# Mutating a nanobody against a Chloroflexota CoA-binding domain-containing protein

The target is a CoA-binding domain-containing protein from Chloroflexota, possibly a single domain of it.

Target sequence: MSKIKELVETPHTFAVVGVSQDKSKYGYELFEVLTKHGHTVMPVNPKYNNIEDCACYPSLAALPKVPDAVISAISPAAAEQLAETCADLHMPVLWMPPGTDSAEAIEVCKQKNLHAIYDICPVFVLKLPRERWTELP

Starting nanobody (VHH), numbered sequentially along the chain: QVQLQESGGGLVEAGGSLRLSCLGSGLISNFSIIGWFRQAPGKEREFVASIVSRTGRINYADSVKGRFTISRDNAKNTVYLQMSSLKPEDTAVYYCAGLDKDLNLVWGQGTQVTVSS

Here is the predicted structure of the unmutated complex.
Amino acid sequence: MSKIKELVETPHTFAVVGVSQDKSKYGYELFEVLTKHGHTVMPVNPKYNNIEDCACYPSLAALPKVPDAVISAISPAAAEQLAETCADLHMPVLWMPPGTDSAEAIEVCKQKNLHAIYDICPVFVLKLPRERWTELP
Amino acid sequence: QVQLQESGGGLVEAGGSLRLSCLGSGLISNFSIIGWFRQAPGKEREFVASIVSRTGRINYADSVKGRFTISRDNAKNTVYLQMSSLKPEDTAVYYCAGLDKDLNLVWGQGTQVTVSS
Repeated sequence: MSKIKELVETPHTFAVVGVSQDKSKYGYELFEVLTKHGHTVMPVNPKYNNIEDCACYPSLAALPKVPDAVISAISPAAAEQLAETCADLHMPVLWMPPGTDSAEAIEVCKQKNLHAIYDICPVFVLKLPRERWTELP
Repeated sequence: QVQLQESGGGLVEAGGSLRLSCLGSGLISNFSIIGWFRQAPGKEREFVASIVSRTGRINYADSVKGRFTISRDNAKNTVYLQMSSLKPEDTAVYYCAGLDKDLNLVWGQGTQVTVSS
């Protein structure tokens, strides 16, 4: 079974780096979609204390538990350091959707045996109820 | 913000073909990934196909593999979905969507495809 199928078919815990309170942003969409499909999300962004009613953490190191995967919602410029941090913290999976990945970050994952997912977006693999679509900008 | 607009939907007999187009109001090369989705009456939206701009990586839902082909023509600023061997269960509103460089998720308004038996 692919790692993607494993992660999305049953409830899992995700850390999402770069979650924002701005509903037009990808990080917010990830938070919403994952939550609505029964997953637990630990948002990570030093800018916020909460996303909706969910505690938001200043860093991956501040998380109360190791997530099943870390998902990036930040720019490719930060991707290499994120991969290094995930490897140092022994995260099992780093998911870098298109637009958040870099060749450098993918190489770090390879060298450190950190499972990397790229070239597919979580929003694209999760089913969304039709009412969700009318709320998009 | 760049907008996406689908076209090419219509009524077609089972076994037939259609080509859907997704046109951007600005450069579609600015999207990191563009995909096609569909939603049948009373059902959840489902993924159909996607193409990644940087790598050209293409993904298909299992239900359409071998029958549908996604492609991109940057000169025409258009992403296509070539659908063949159409079945009644392919009947749905088809949407294109993309993630832009600023991580905004952009959806089109949809085009109806109806496959008659």

Every structure and outcome described here is a computed prediction, with no binding measurements behind it.

## Round 1: V52R and N59V

With V52R and N59V, both in CDR2, the design ranks far lower than the start. Binder V52 rests against target P98 and D119, while N59 only grazes target D119 and I120. The mutant cannot be placed reliably on the target. Arginine may be too long for the space valine fills, though either mutation could be responsible. The starting sequence remains the working design.

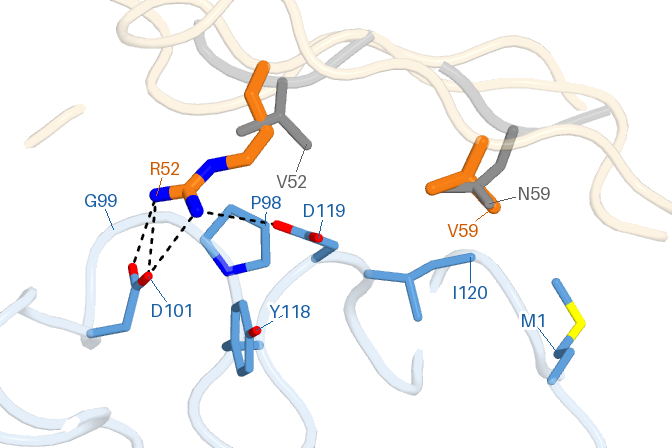
V52R and N59V near target P98, D119 and I120, with old side chains in gray, new ones in orange and target residues in blue. Throughout, dashed lines are the polar contacts of just the one model drawn; a bond that most other predictions lack is treated as absent in the text.

## Round 2: D100R and N104S

The CDR3 pair D100R and N104S ranks lower and is dropped. Binder D100 has no stable contact with the target, and N104 just brushes target S24 and K25. The mutant's position is uncertain, and such sparse starting contacts do not explain why.

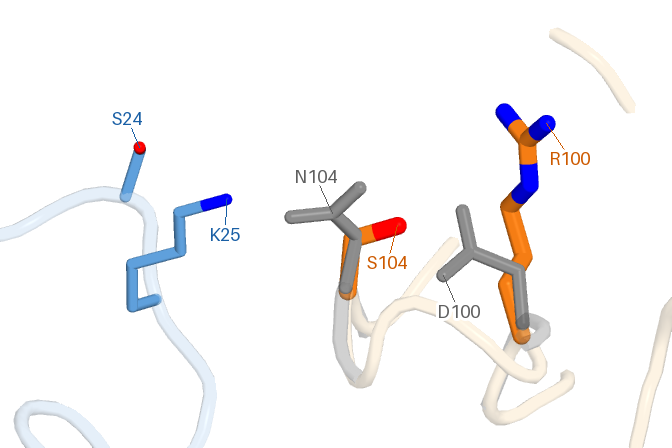
D100R and N104S, shown with target S24 and K25.

## Round 3: V52T and N104Y

Combining V52T and N104Y improves the modelled interface. Tyrosine lies against target S24 and K25, which asparagine hardly reached, and its broad ring plausibly suits the long hydrocarbon stem of the lysine. Threonine makes lighter contact with target P98 and D119 than valine did.

Elsewhere, framework F47 gains side-chain contact and a backbone hydrogen bond with target K127. Binder R57 shifts its packing from target D119 to I120, and L103 loses contact with target T100. Neither mutation can take sole credit, and both enter the working design.

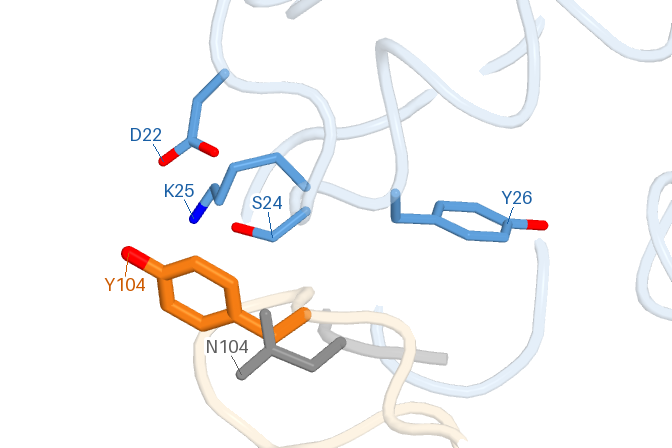
N104Y beside target D22, S24, K25 and Y26.

## Round 4: L99V and D102E

L99V and D102E, in CDR3, leave the ranking about level. Valine meets target Y26 as leucine does. The hydrogen bond from binder position 102 to target K25 survives, as expected for a bond made by the backbone. Binder T52 and R57 gain packing against target P98 and D119 respectively, but the salt bridges from R57 to target D119 and from D62 to target R132 disappear. The pair is not kept.

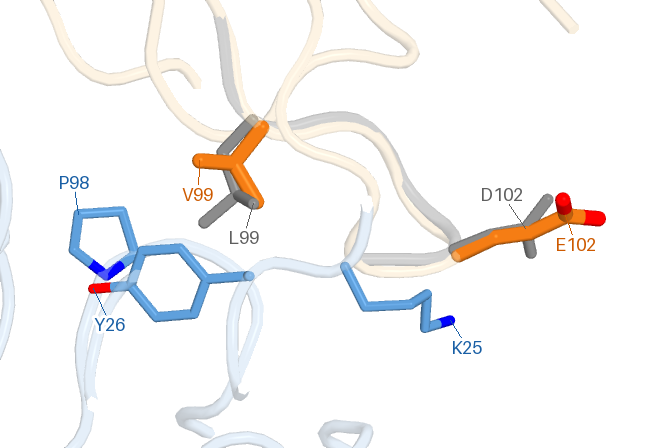
L99V and D102E with target K25, Y26 and P98.

## Round 5: S50E and L99V

When S50E in CDR2 accompanies L99V, the design ranks higher. Glutamate sits against target F124, as serine did, and valine keeps the contact with target Y26. New contacts form in the framework, where E46 reaches target P129, D62 reaches target E135 and W107 reaches target K127.

Since L99V was part of a neutral pair in round 4, E50 is the likelier contributor, although it is not tested alone. Its longer stem may cover the F124 ring better. The working design takes both mutations.

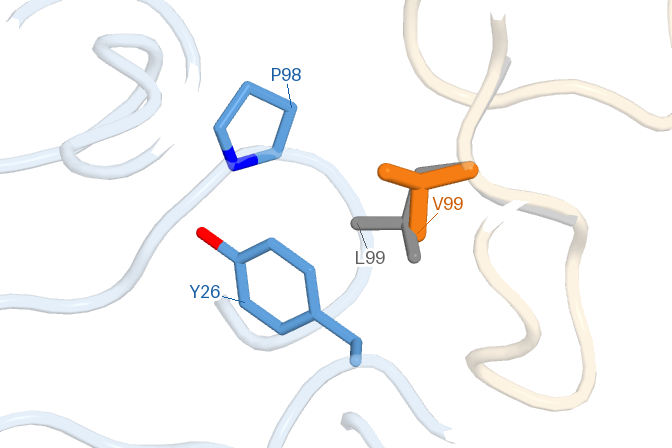
L99V next to target Y26 and P98.

## Round 6: V99M and L105I

The modelled interface deteriorates sharply under V99M and L105I, both in CDR3. In the working design, V99 touches target Y26, while L105 touches target E29 and hydrogen-bonds backbone to backbone with target S24. The mutant has no dependable placement. Methionine's length or isoleucine's branch near the backbone could disturb this loop, and both are discarded.

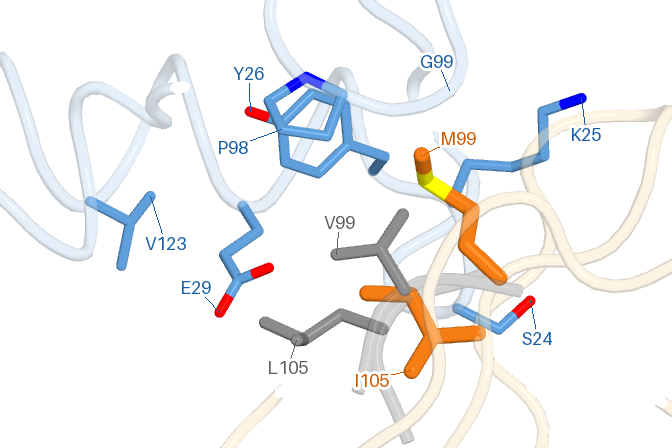
V99M and L105I among target S24, Y26, E29 and V123.

## Round 7: R54G and Y104R

R54G in CDR2 and Y104R in CDR3 rank far lower, so neither is adopted. Glycine cannot form the salt bridge that binder R54 makes with target D101. Arginine at 104 replaces the ring lying along target S24 and K25 with a positive charge near that lysine. Either change could explain why no convincing complex emerges.

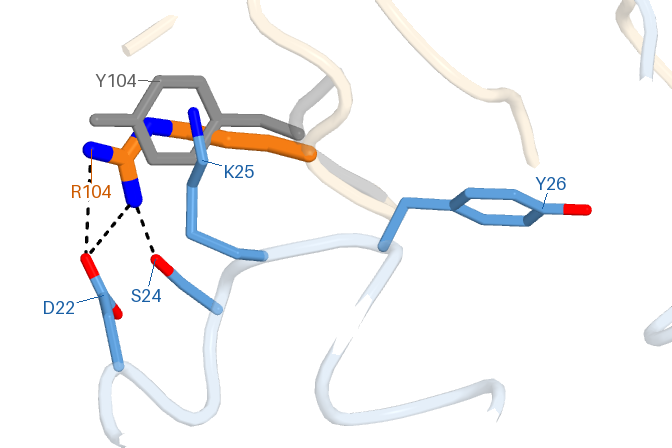
Y104R with target D22, S24, K25 and Y26.

## Round 8: S32R and T52L

A design carrying S32R in CDR1 and T52L in CDR2 also ranks far lower. Binder S32 lies against target P98 and hydrogen-bonds to its backbone, and T52 adjoins target D119. Both replacements are larger, so crowding against these target loops is plausible, though the mutant's placement is too uncertain to show it. The working design stands.

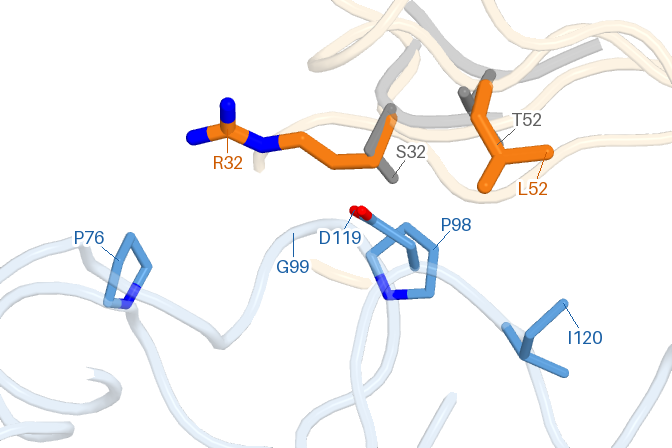
S32R and T52L near target P98, G99, D119 and I120.

## Round 9: I34L and Y104D

After I34L in CDR1 and Y104D, the modelled interface deteriorates greatly. Binder I34 only skims target F124, while Y104 lies against target S24 and K25. Aspartate might seem a good partner for the lysine, but it gives up the ring's surface, and the mutant finds no clear position. I34L could also upset the nanobody's own packing. Both are set aside.

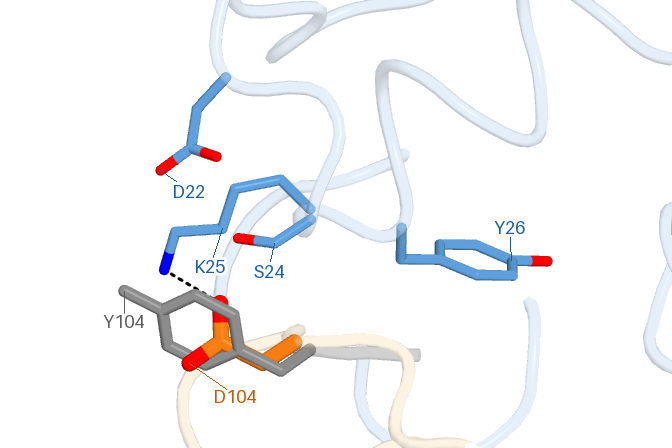
Y104D alongside target D22, S24, K25 and Y26.

## Round 10: R54I and Y104T

Pairing R54I with Y104T puts the design much lower in the ranking. Isoleucine has no charge to offer target D101, and threonine is probably too short to cover target S24 and K25 as tyrosine does. As in round 7, the salt bridge and ring go together and the complex is left undefined. The pair is rejected.

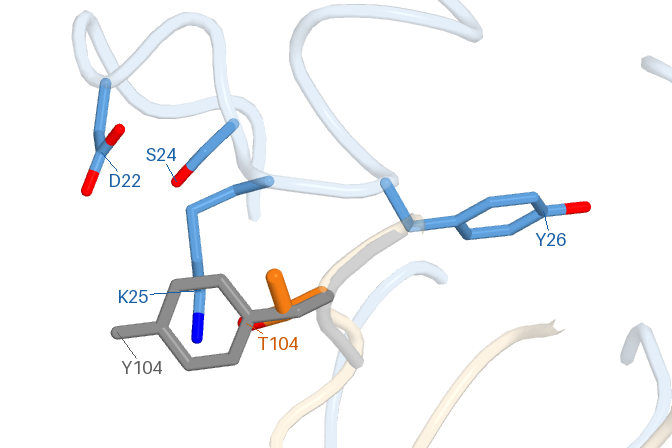
Y104T, drawn with target D22, S24, K25 and Y26.

## Round 11: T55E and Y104W

T55E in CDR2 and Y104W rank far lower and are not carried forward. Binder T55 nestles against target D119 and hydrogen-bonds to it, so glutamate would bring like charges together. Tryptophan keeps a ring for target S24 and K25, but a bulkier one. Without a trustworthy model of the complex, repulsion and poor fit both remain possible.

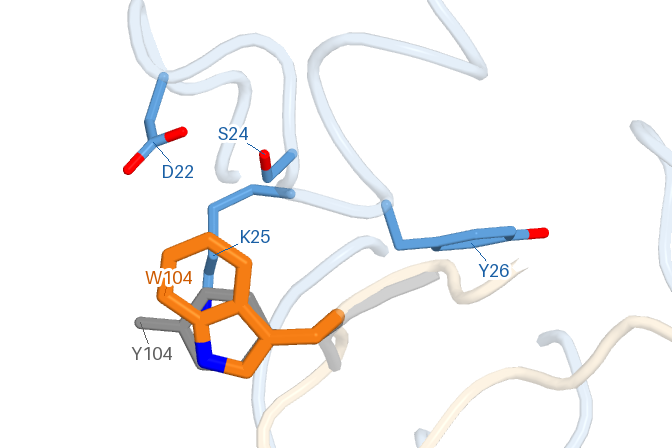
Y104W by target D22, S24, K25 and Y26.

## Round 12: S32A and L105F

With S32A and L105F, the modelled interface improves. Phenylalanine retains the backbone hydrogen bond to target S24 and the contact with target E29, and it also reaches target Y26, V123 and F124. The ring appears to fill a largely hydrophobic space between target helices. Alanine stays against target P98 but gives up serine's hydrogen bond.

In the framework, the backbone of Y60 gains a hydrogen bond to target R132, while E46 and D62 lose their packing against target P129 and E135. The contacts point toward F105, although the pair does not separate the two effects. Both join the working design.

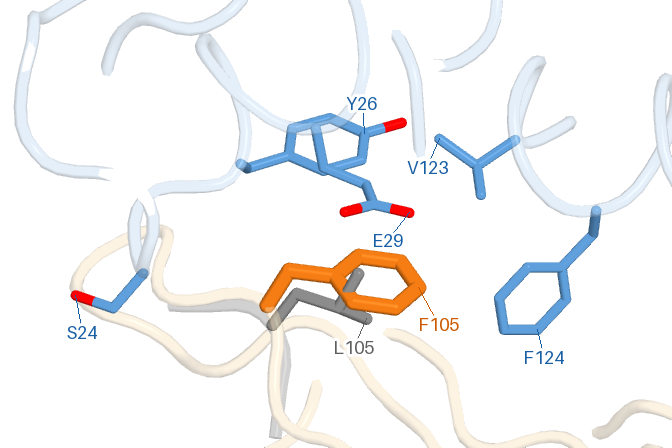
L105F amid target S24, Y26, E29, V123 and F124.

## Round 13: T52S and V99T

The design ranks lower with T52S and V99T. Serine trades threonine's packing against target D119 for a hydrogen bond. Threonine at 99 still meets target Y26, but with a hydroxyl in place of one of valine's methyl groups. The new bond may not make up for the lost nonpolar surface, and the working design keeps T52 and V99.

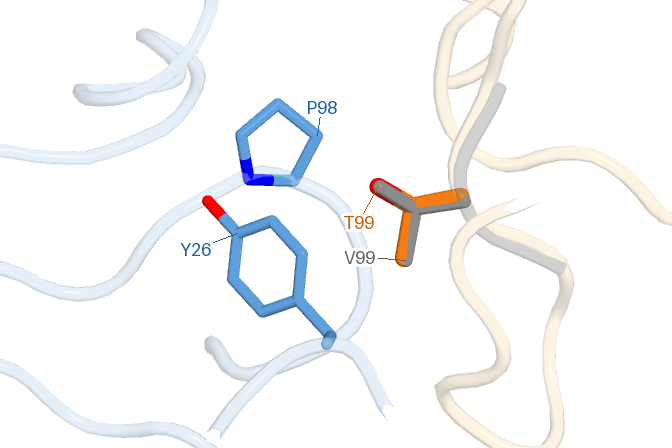
V99T with target Y26 and P98.

## Round 14: T55S and F105I

T55S and F105I cause the modelled interface to deteriorate steeply. Serine preserves the hydrogen bond to target D119 but loses the packing. Isoleucine keeps the backbone bond to target S24 and the contacts with target Y26 and E29, yet falls short of V123 and F124. Binder L103 gains contact with target A73. Since the hydrogen bonds at both sites survive, lost packing is the likely cost. Neither mutation is retained.

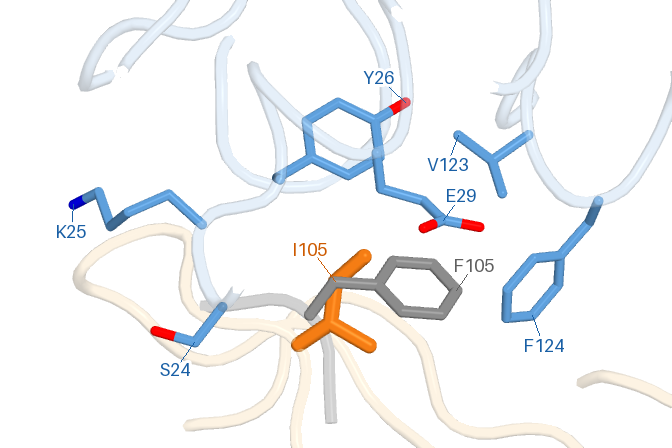
F105I near target Y26, E29, V123 and F124.

## Round 15: L103I and Y104F

The neighboring CDR3 mutations L103I and Y104F rank far lower. Binder L103 tucks against target I74 and T100 and shares a backbone hydrogen bond with target Y26, while Y104 covers target S24 and K25. Although both changes are conservative, the mutant cannot be positioned with confidence. The moved branch or the missing hydroxyl may matter, but the contacts do not say which. The working design is unchanged.

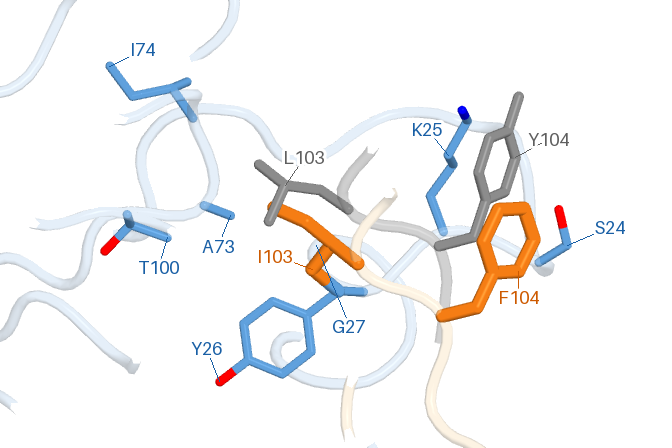
L103I and Y104F with target S24, K25, Y26, I74 and T100.

## Round 16: A32S and E50S

A32S and E50S restore two starting residues, and the design ranks much lower. Serine at 32 regains its hydrogen bond to the backbone of target P98, and serine at 50 still touches target F124. However, binder R57 loses its hydrogen bond to the backbone of target D119, and Y60 loses its bond to target R132. A32, E50 or both therefore seem to help seat the nanobody, and both stay.

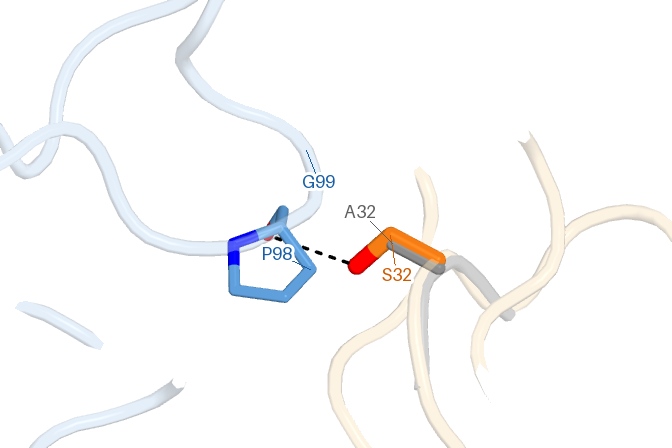
A32S beside target P98 and G99.

## Round 17: G35T and R54T

Under G35T in CDR1 and R54T, the modelled interface deteriorates severely, and the pair is dropped. Binder G35 lies at the fringe of target F124, where an added side chain may not fit. Threonine at 54 cannot keep the salt bridge to target D101. No reliable complex is predicted, this time with Y104 intact, which supports a role for R54 without isolating it.

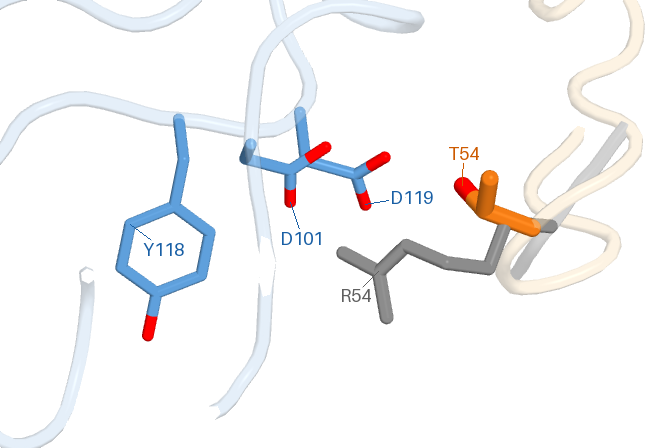
R54T near target D101, Y118 and D119.

## The best design

The working design from round 12 is the best overall. It carries S32A, S50E, V52T, L99V, N104Y and L105F, ranks far higher than the start and has a confidently predicted interface.

Final sequence: QVQLQESGGGLVEAGGSLRLSCLGSGLISNFAIIGWFRQAPGKEREFVAEITSRTGRINYADSVKGRFTISRDNAKNTVYLQMSSLKPEDTAVYYCAGVDKDLYFVWGQGTQVTVSS

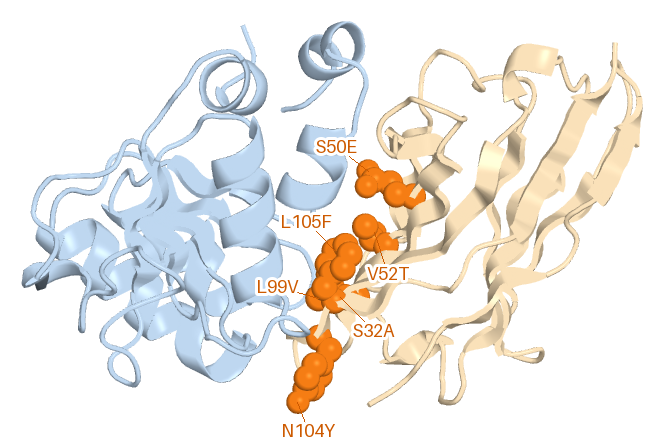
The final complex, with the target in pale blue, the binder in pale orange and side chains that differ from the start as orange spheres.

## What this target wants from a binder

The predictions favor hydrophobic cover for the target's helical face. Binder I33, F37, F47 and F105 gather around target F124, joined by E50, and F105 also spans target Y26, E29 and V123. In CDR3, they favor valine or leucine at 99, leucine at 103 and tyrosine at 104, with backbone hydrogen bonds to target S24, K25 and Y26.

Near target P98 and D119, compact side chains are preferred: alanine at 32 and threonine at 52 and 55. Charged partners complete the modelled interface, with binder R54 meeting target D101, R57 meeting target D119, E44 meeting target K36 and D62 meeting target R132.

The predictions argue against bulk at 32 or 52, an acid at 55, isoleucine at 105, replacing R54 or Y104, and giving up packing even where a hydrogen bond remains. Because every mutation is tested in a pair, each preference at a single position is an inference.